# Side-chain replacements in a minibinder against a Sneathia HTH domain protein

The target was an HTH cro/C1-type domain-containing protein from Sneathia.

Target sequence: MKYKYQNLKDTIKEKGYMLEYIARELGISPITLNSKIKGTCPFKLPEMYKIIDTLDLKKEDILNIFFEIKSH

Starting binder sequence: SEEEELEEDIEEAEEAVKGLSPKGKKQVEKIIALLKKGSADQFDKAFDAAIAFMKPFSKEAGEKDEKDQELVQKIFEKIFSNPAVQKALAKKLQ

In silico complex, binder last:
Amino acid sequence: MKYKYQNLKDTIKEKGYMLEYIARELGISPITLNSKIKGTCPFKLPEMYKIIDTLDLKKEDILNIFFEIKSH
Amino acid sequence: SEEEELEEDIEEAEEAVKGLSPKGKKQVEKIIALLKKGSADQFDKAFDAAIAFMKPFSKEAGEKDEKDQELVQKIFEKIFSNPAVQKALAKKLQ
């Protein structure tokens, strides 16, 4: 269908961050980060938390980005 | 059927948590217990606890705990992606 974490990709762009910057904060390559966003490589919990901290995500954002069911 | 799916997801999470090492097992069990109470307030508290749980793992990259991290990730995905939990949290967080 879409990327597993399409909402994360959209949020990074909306907040004005470069994918390369986020990858650097996580300690991974931009190619690896893109694979994780696609869902072909899993995020580790420390990586999820680092994204939450870096993007200053609120609880609603965390729910919609990482726990993917969009039932509103 | 959403209540039945939540009960099934909780049962699967309870079984999966048995596979965790003692570090963090109690905390994940507490999170699941809050979901069993079934109120939107308890779901919100469970989500807060889950987010707070992730912070220690960002500091301890050291990873004989990789299996635990994967298991916790799958448990959290199962319970917080459940439609009933999602719906209640979305409403409460508005």

All structures and effects on binding were computed, and none has been checked by experiment.

## 1. Glu66Asp

With Glu66Asp, the binder was expected to bind just as tightly as the starting design. Glu66, in binder helix 4, had formed a salt bridge with target Lys44, which the shorter aspartate only grazed. This ion pair therefore appeared to contribute little. The starting design remained the baseline.

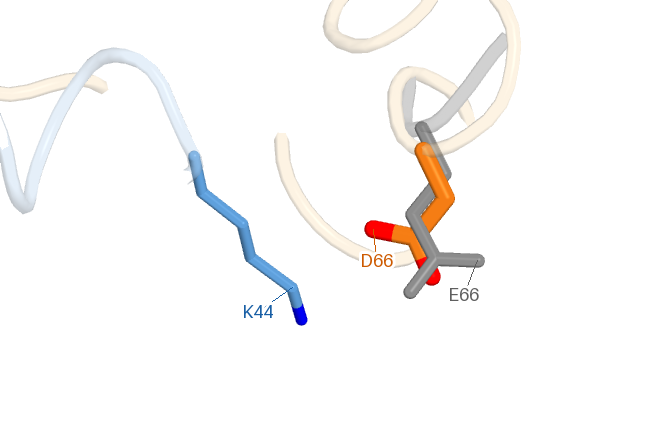
Glu66Asp beside target Lys44, with the old side chain in gray, the new one in orange and the target in blue. Dashes in these pictures mark polar contacts in a single prediction; the text follows the consensus of the predictions, so the two can differ.

## 2. Asp41Ala/Glu77Gln

The Asp41Ala/Glu77Gln mutant was predicted to engage the target more strongly, and it became the baseline. Position 41, in helix 3, made no persistent target contact in either form. In helix 4, Glu77 had formed a salt bridge with target Lys4 and a hydrogen bond with Tyr5. Gln77 instead hydrogen-bonded to the backbone of target Phe66 and still rested against Phe67, while binder Lys87 gained contact with target Ile69.

An amide can donate a hydrogen bond to a backbone carbonyl, which a carboxylate cannot. This may explain the gain, although neither replacement was tested alone.

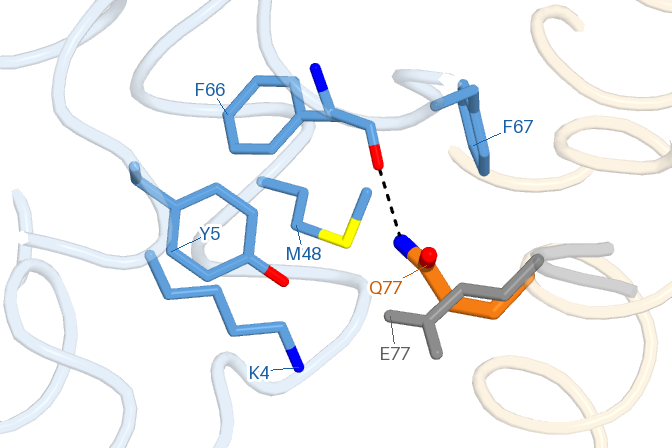
Glu77Gln with target Lys4, Tyr5, Met48, Phe66 and Phe67.

## 3. Phe80Tyr/Leu93Val

There was reason to expect that Phe80Tyr/Leu93Val would make binding much weaker, and it was discarded. Phe80, in helix 4, had lain against target Phe67, and Leu93, in helix 5, against target Lys59 and Glu60. The mutant could not be placed reliably on the target. Either a hydroxyl at a nonpolar contact or the shorter reach of valine could have been responsible.

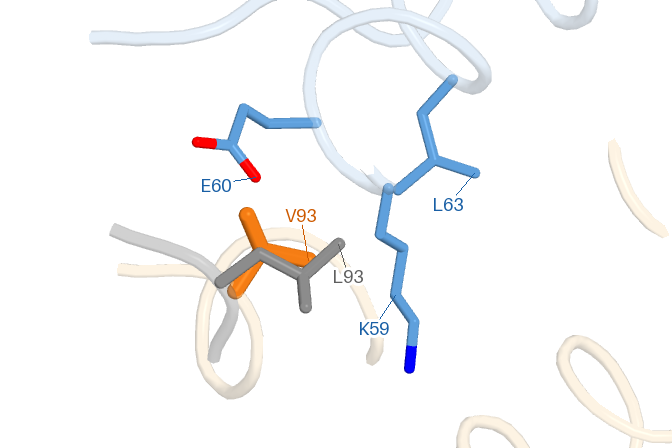
Leu93Val with target Lys59, Glu60 and Leu63.

## 4. Gln69Asp/Leu93Phe

As for Gln69Asp/Leu93Phe, the binder ended up with about the same predicted affinity, so the baseline was retained. Gln69, in helix 4, had touched target Pro46, whereas Asp69 lay against Lys44 and Leu45 and hydrogen-bonded to the Leu45 backbone. Phe93 added target Leu63 to the contacts made by leucine, and binder Met54 reached target Met48.

Losses elsewhere may have offset these gains. Binder Phe57 left target Leu45, binder Ser58 left target Tyr49, and binder Ser81 lost its hydrogen bond to the target Glu68 backbone.

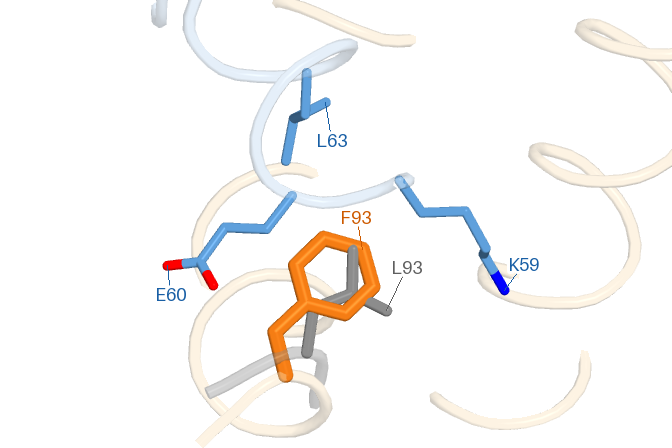
Leu93Phe with target Lys59, Glu60 and Leu63.

## 5. Asp44Trp/Leu89Met

For Asp44Trp/Leu89Met, predicted binding deteriorated sharply relative to the baseline, which was kept. Asp44, in helix 3, had formed a salt bridge with target Lys59, and Leu89, in helix 5, had rested on target Leu63. No dependable complex was obtained. Replacing a small anion with a bulky neutral ring was plausibly the harsher change, but the methionine could not be excluded as a cause.

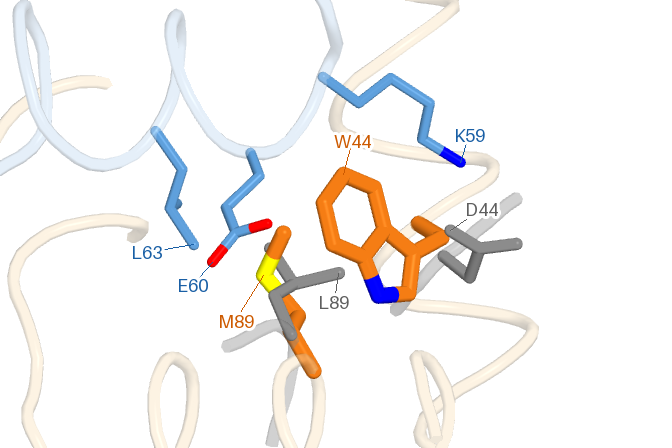
Asp44Trp/Leu89Met laid onto the earlier design's pose, with target Lys59, Glu60 and Leu63.

## 6. Asp48Gln

With Asp48Gln, the binder was expected to bind far less tightly, and the replacement was dropped. Asp48, one turn along helix 3 from Asp44, had also formed a salt bridge with target Lys59. Glutamine merely lay against the lysine, and the contact between binder Lys87 and target Ile69 disappeared. The longer side chain may have been poorly positioned to make a polar interaction with the lysine's amino group.

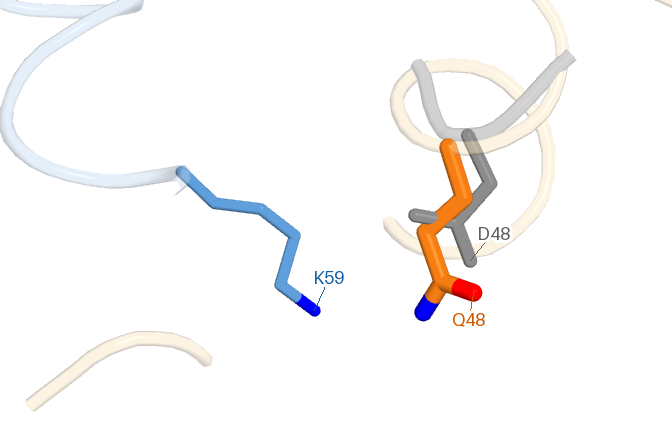
Asp48Gln beside target Lys59.

## 7. Ser58Met/Gln73Ala

The Ser58Met/Gln73Ala mutant engaged the target much less strongly than the baseline in the prediction and was not kept. In the loop after helix 3, Ser58 had touched target Tyr49, whereas methionine met Pro46. In helix 4, Gln73 had contacted target Leu45 and Met48, but alanine reached only Leu45. Binder Lys87 again lost target Ile69. A displaced loop or thinner coverage of the nonpolar target surface could have accounted for the decline.

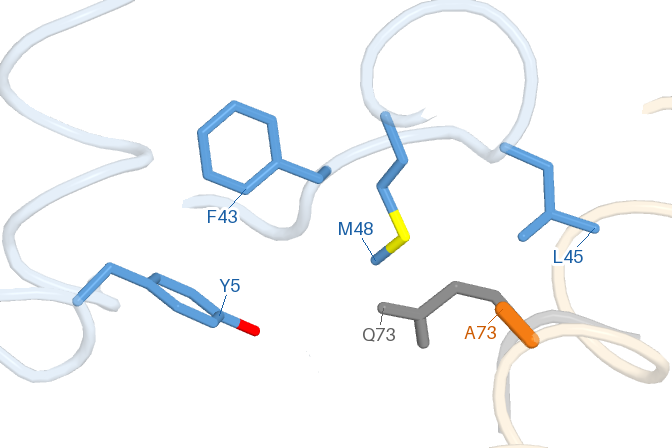
Gln73Ala with target Tyr5, Phe43, Leu45 and Met48.

## 8. Met54Val/Lys78Arg

There was reason to expect weaker binding from Met54Val/Lys78Arg, and the baseline stood. Met54, in helix 3, had spanned target Leu45 and Tyr49, while the short, branched valine touched only Leu45. Binder Phe76 lost target Phe67, and binder Lys87 lost target Ile69. Position 78, in helix 4, stayed positively charged and close to the like charge of target Lys70. The reduced reach at position 54 was thus the likelier cause, though it was not isolated.

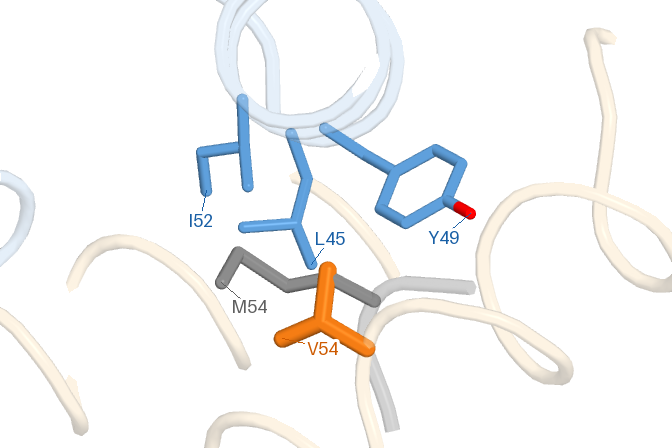
Met54Val with target Leu45, Tyr49 and Ile52.

## 9. Ala90Arg

As for Ala90Arg, the binder ended up binding worse in the model, and alanine was retained. Ala90, in helix 5, had only brushed target Leu63. Arginine lay against that leucine and hydrogen-bonded to target Asn64, although binder Lys87 lost target Ile69. The added contacts did not explain the outcome, but accommodating a long, charged side chain may have cost more than they returned.

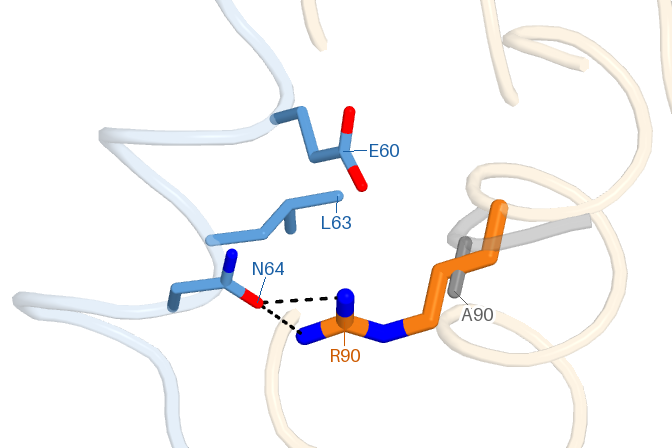
Ala90Arg with target Glu60, Leu63 and Asn64.

## 10. Gln86Glu/Leu89Pro

For Gln86Glu/Leu89Pro, computed binding deteriorated severely, and the baseline was unchanged. Gln86, in helix 5, had contacted target Leu63 and Ile69 and hydrogen-bonded to the Phe67 backbone, while binder Leu89 had also covered Leu63. The mutant's position on the target was uncertain. Glutamate lacks the amide's hydrogen-bond donor and proline tends to break helices, so either replacement could have disrupted this region.

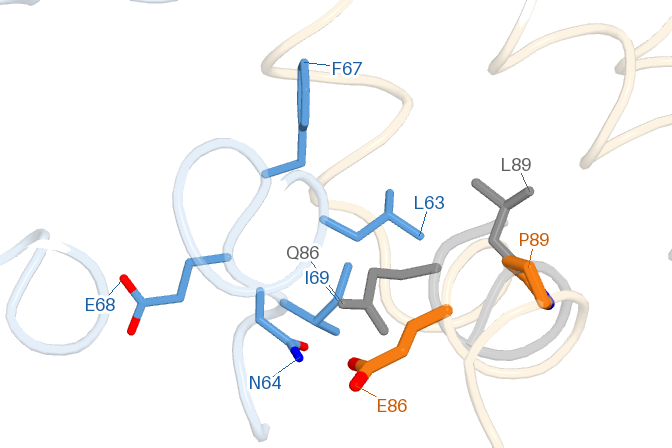
Gln86Glu/Leu89Pro with target Leu63, Asn64, Phe67, Glu68 and Ile69.

## 11. Phe47Leu/Met54His

With Phe47Leu/Met54His, the binder was expected to bind much less tightly, and both replacements were rejected. Phe47, in helix 3, had nestled among target Lys59, Ile62, Leu63 and Phe67, and binder Met54 had covered target Leu45 and Tyr49. No credible binding arrangement emerged. Leucine may have underfilled the aromatic ring's site, and the more polar histidine may have suited the Leu45 surface poorly, but their effects could not be separated.

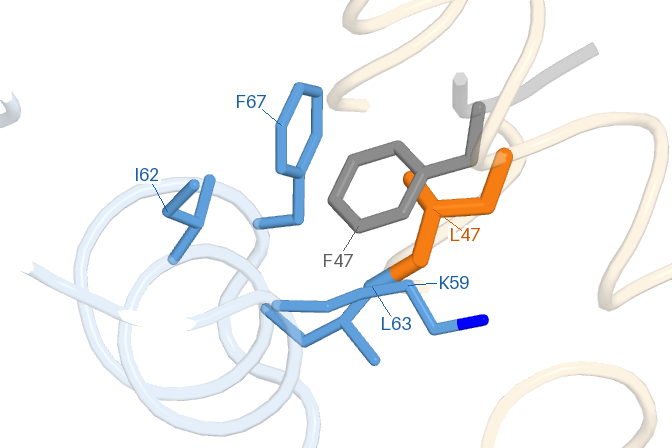
Phe47Leu with target Lys59, Ile62, Leu63 and Phe67.

## 12. Phe80Ser

The Phe80Ser mutant was predicted to engage the target far less strongly than the baseline and was discarded. Serine removed the ring that had lain against target Phe67, and the binder could no longer be positioned reliably. Phe80 therefore appeared to be an important nonpolar anchor. The result also made it more plausible that the tyrosine had contributed to the decline in mutant 3.

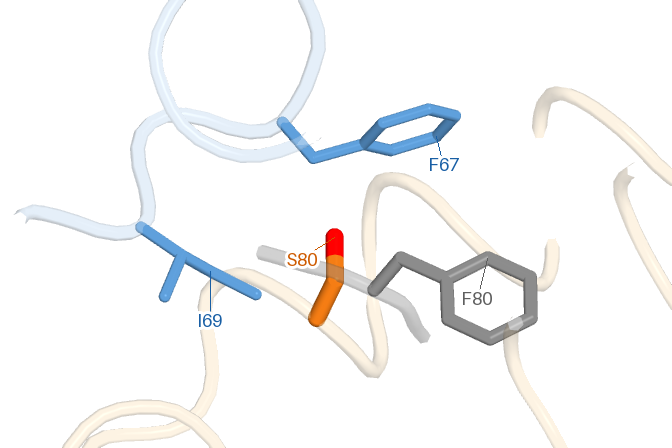
Phe80Ser with target Phe67 and Ile69.

## 13. Asp48Ser/Met54Leu

There was reason to expect that Asp48Ser/Met54Leu would weaken binding, so the pair was not adopted. Ser48 exchanged the salt bridge to target Lys59 for a hydrogen bond, and binder Ile51 gained contact with that lysine. Leu54, like valine earlier, kept target Leu45 but missed Tyr49, and binder Lys87 lost target Ile69. This mutant alone could not show whether the lost charge or the lost reach was responsible.

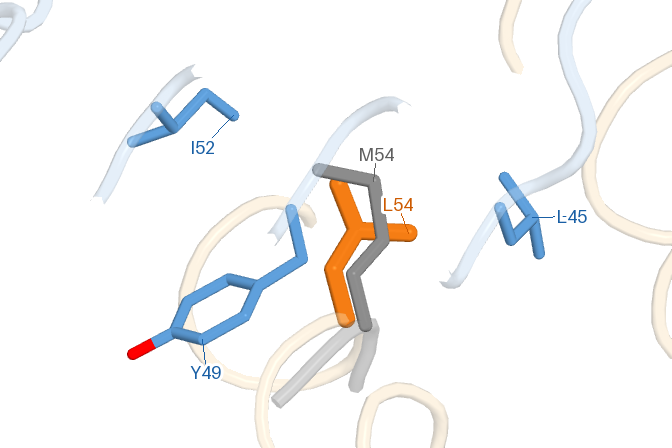
Met54Leu with target Leu45, Tyr49 and Ile52.

## 14. Asp44Gln

As for Asp44Gln, the binder ended up with much worse predicted binding, and aspartate was kept. The salt bridge to target Lys59 gave way to a marginal contact. Farther away, binder Ser81 lost its hydrogen bond to the target Glu68 backbone, and binder Lys87 lost target Ile69. Together with the tryptophan-containing mutant, this suggested that Asp44 helped to hold the wider interface in place through its charge, its compact size or both.

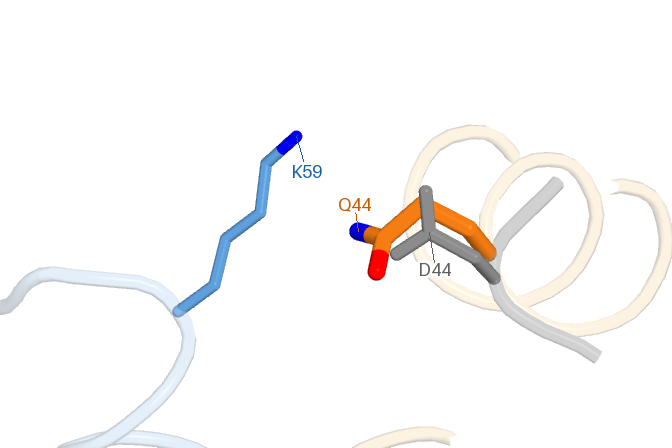
Asp44Gln beside target Lys59.

## 15. Asp48Ser

For Asp48Ser alone, predicted binding improved, and this mutant became the baseline. Serine replaced the salt bridge to target Lys59 with a hydrogen bond, and no other contact changed. Given the result with glutamine, position 48 seemed to need a short polar group able to bond to the lysine rather than a negative charge. With binder Asp44 already pairing with Lys59, another carboxylate may have been redundant.

The comparison also identified Met54Leu as the harmful replacement in mutant 13, supporting a role for methionine's reach to target Tyr49.

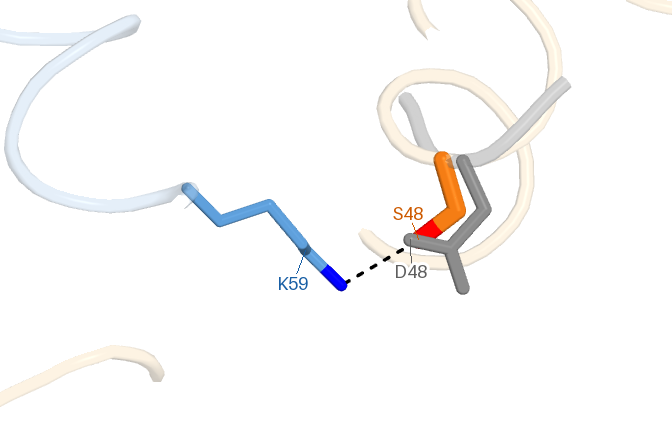
Asp48Ser beside target Lys59.

## 16. Asp44Glu/Gln69Asp

With Asp44Glu/Gln69Asp, the binder was expected to bind less tightly than the new baseline, and the pair was set aside. Glu44 preserved the salt bridge to target Lys59. Asp69 again traded target Pro46 for Lys44, Leu45 and a hydrogen bond to the Leu45 backbone. These contacts offered no clear explanation. Because Asp69 had been tolerated in mutant 4, the extra length and flexibility of glutamate was the more likely liability.

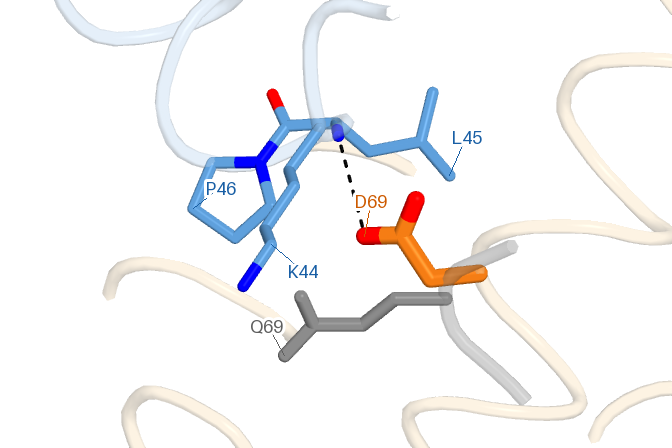
Gln69Asp with target Lys44, Leu45 and Pro46.

## 17. Gln69Asp/Gln86Asn

The Gln69Asp/Gln86Asn mutant engaged the target more strongly in the prediction and was carried forward as the baseline. Asp69 made the same contacts with target Lys44 and Leu45 as in the preceding mutant. Asn86 preserved glutamine's contacts with target Leu63 and Ile69 and its hydrogen bond to the Phe67 backbone, to which binder Ser81 now also bonded.

The shorter amide may have let the binder settle closer to this target loop, although the gain could not be assigned to either replacement. The presence of Asp69 here further implicated Glu44 in the previous decline.

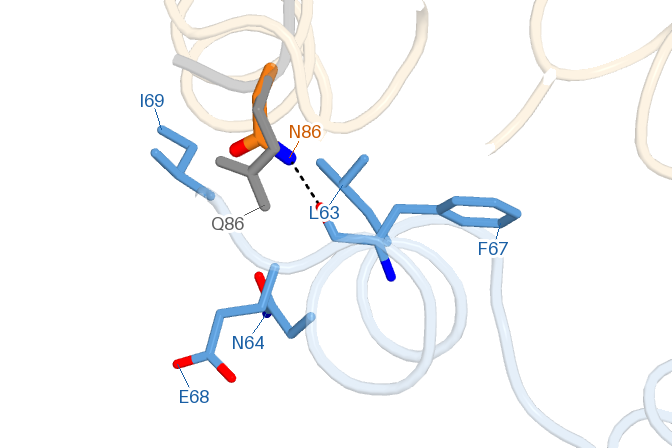
Gln86Asn with target Leu63, Asn64, Phe67, Glu68 and Ile69.

## 18. Pro83Asp

There was reason to expect that Pro83Asp would make binding neither stronger nor weaker, and proline was retained. Pro83, in helix 5, had rested against target Ile69, which aspartate scarcely touched. The contact appeared dispensable, perhaps because binder Asn86 and Lys87 still covered the isoleucine.

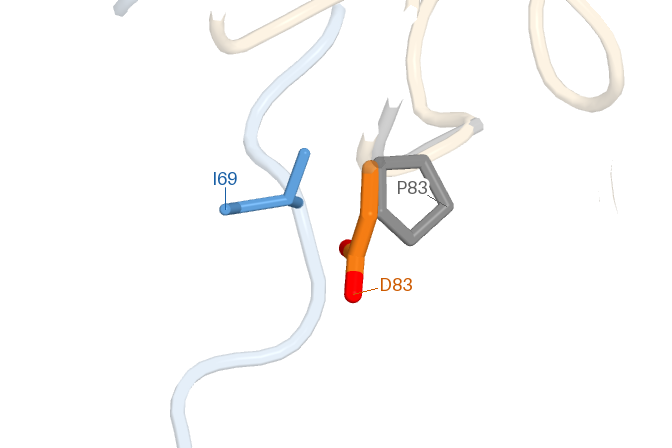
Pro83Asp beside target Ile69.

## 19. Gln73Val

As for Gln73Val, the binder ended up with essentially unchanged predicted affinity, and the baseline was kept. Gln73 had touched only target Leu45 in this baseline. Valine also reached Met48, but binder Asp69 lost its hydrogen bond to the target Leu45 backbone. The gain and loss may have cancelled, and an amide did not appear necessary at position 73.

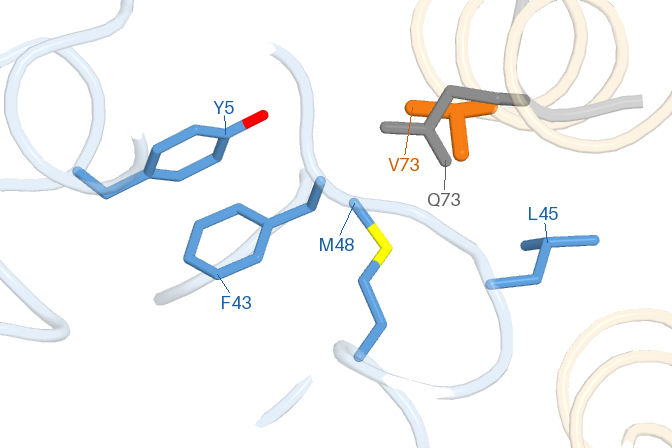
Gln73Val with target Tyr5, Phe43, Leu45 and Met48.

## Final design and the target's preferences

The best design was mutant 17, which carried Asp41Ala/Asp48Ser/Gln69Asp/Glu77Gln/Gln86Asn. Its interface was modeled with confidence, and its predicted binding was far better than that of the starting design.

Final binder sequence: SEEEELEEDIEEAEEAVKGLSPKGKKQVEKIIALLKKGSAAQFDKAFSAAIAFMKPFSKEAGEKDEKDDELVQKIFQKIFSNPAVNKALAKKLQ

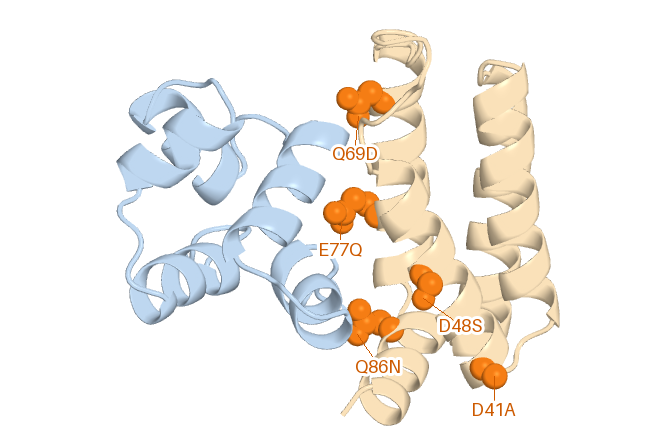
The final complex, with the target in pale blue, the binder in pale orange and the side chains that differ from the start as orange spheres.

The predictions favored large nonpolar side chains over target Ile62, Leu63 and Phe67, supplied by binder Phe47, Ile51, Phe76, Phe80 and Leu89. The evidence was most direct for Phe80, since positions 47 and 89 were changed only in pairs. Across target Leu45 and Tyr49, the long, unbranched Met54 was preferred.

Around this core, the models favored compact polar groups. Target Lys59 was best served by aspartate at binder position 44 and serine at 48. The target backbone from Phe66 to Glu68 was met by neutral hydrogen-bonding side chains, Gln77, Ser81 and Asn86, and the Leu45 backbone by binder Asp69. Binder positions 66, 73 and 83 tolerated the replacements tried.

The predictions argued against longer side chains at binder positions 44 and 48, loss of the ring at 80, branched residues at 54 and arginine at 90. Additional contacts and salt bridges did not in themselves improve computed binding, which appeared to depend more on side chains of the right length around an intact nonpolar core.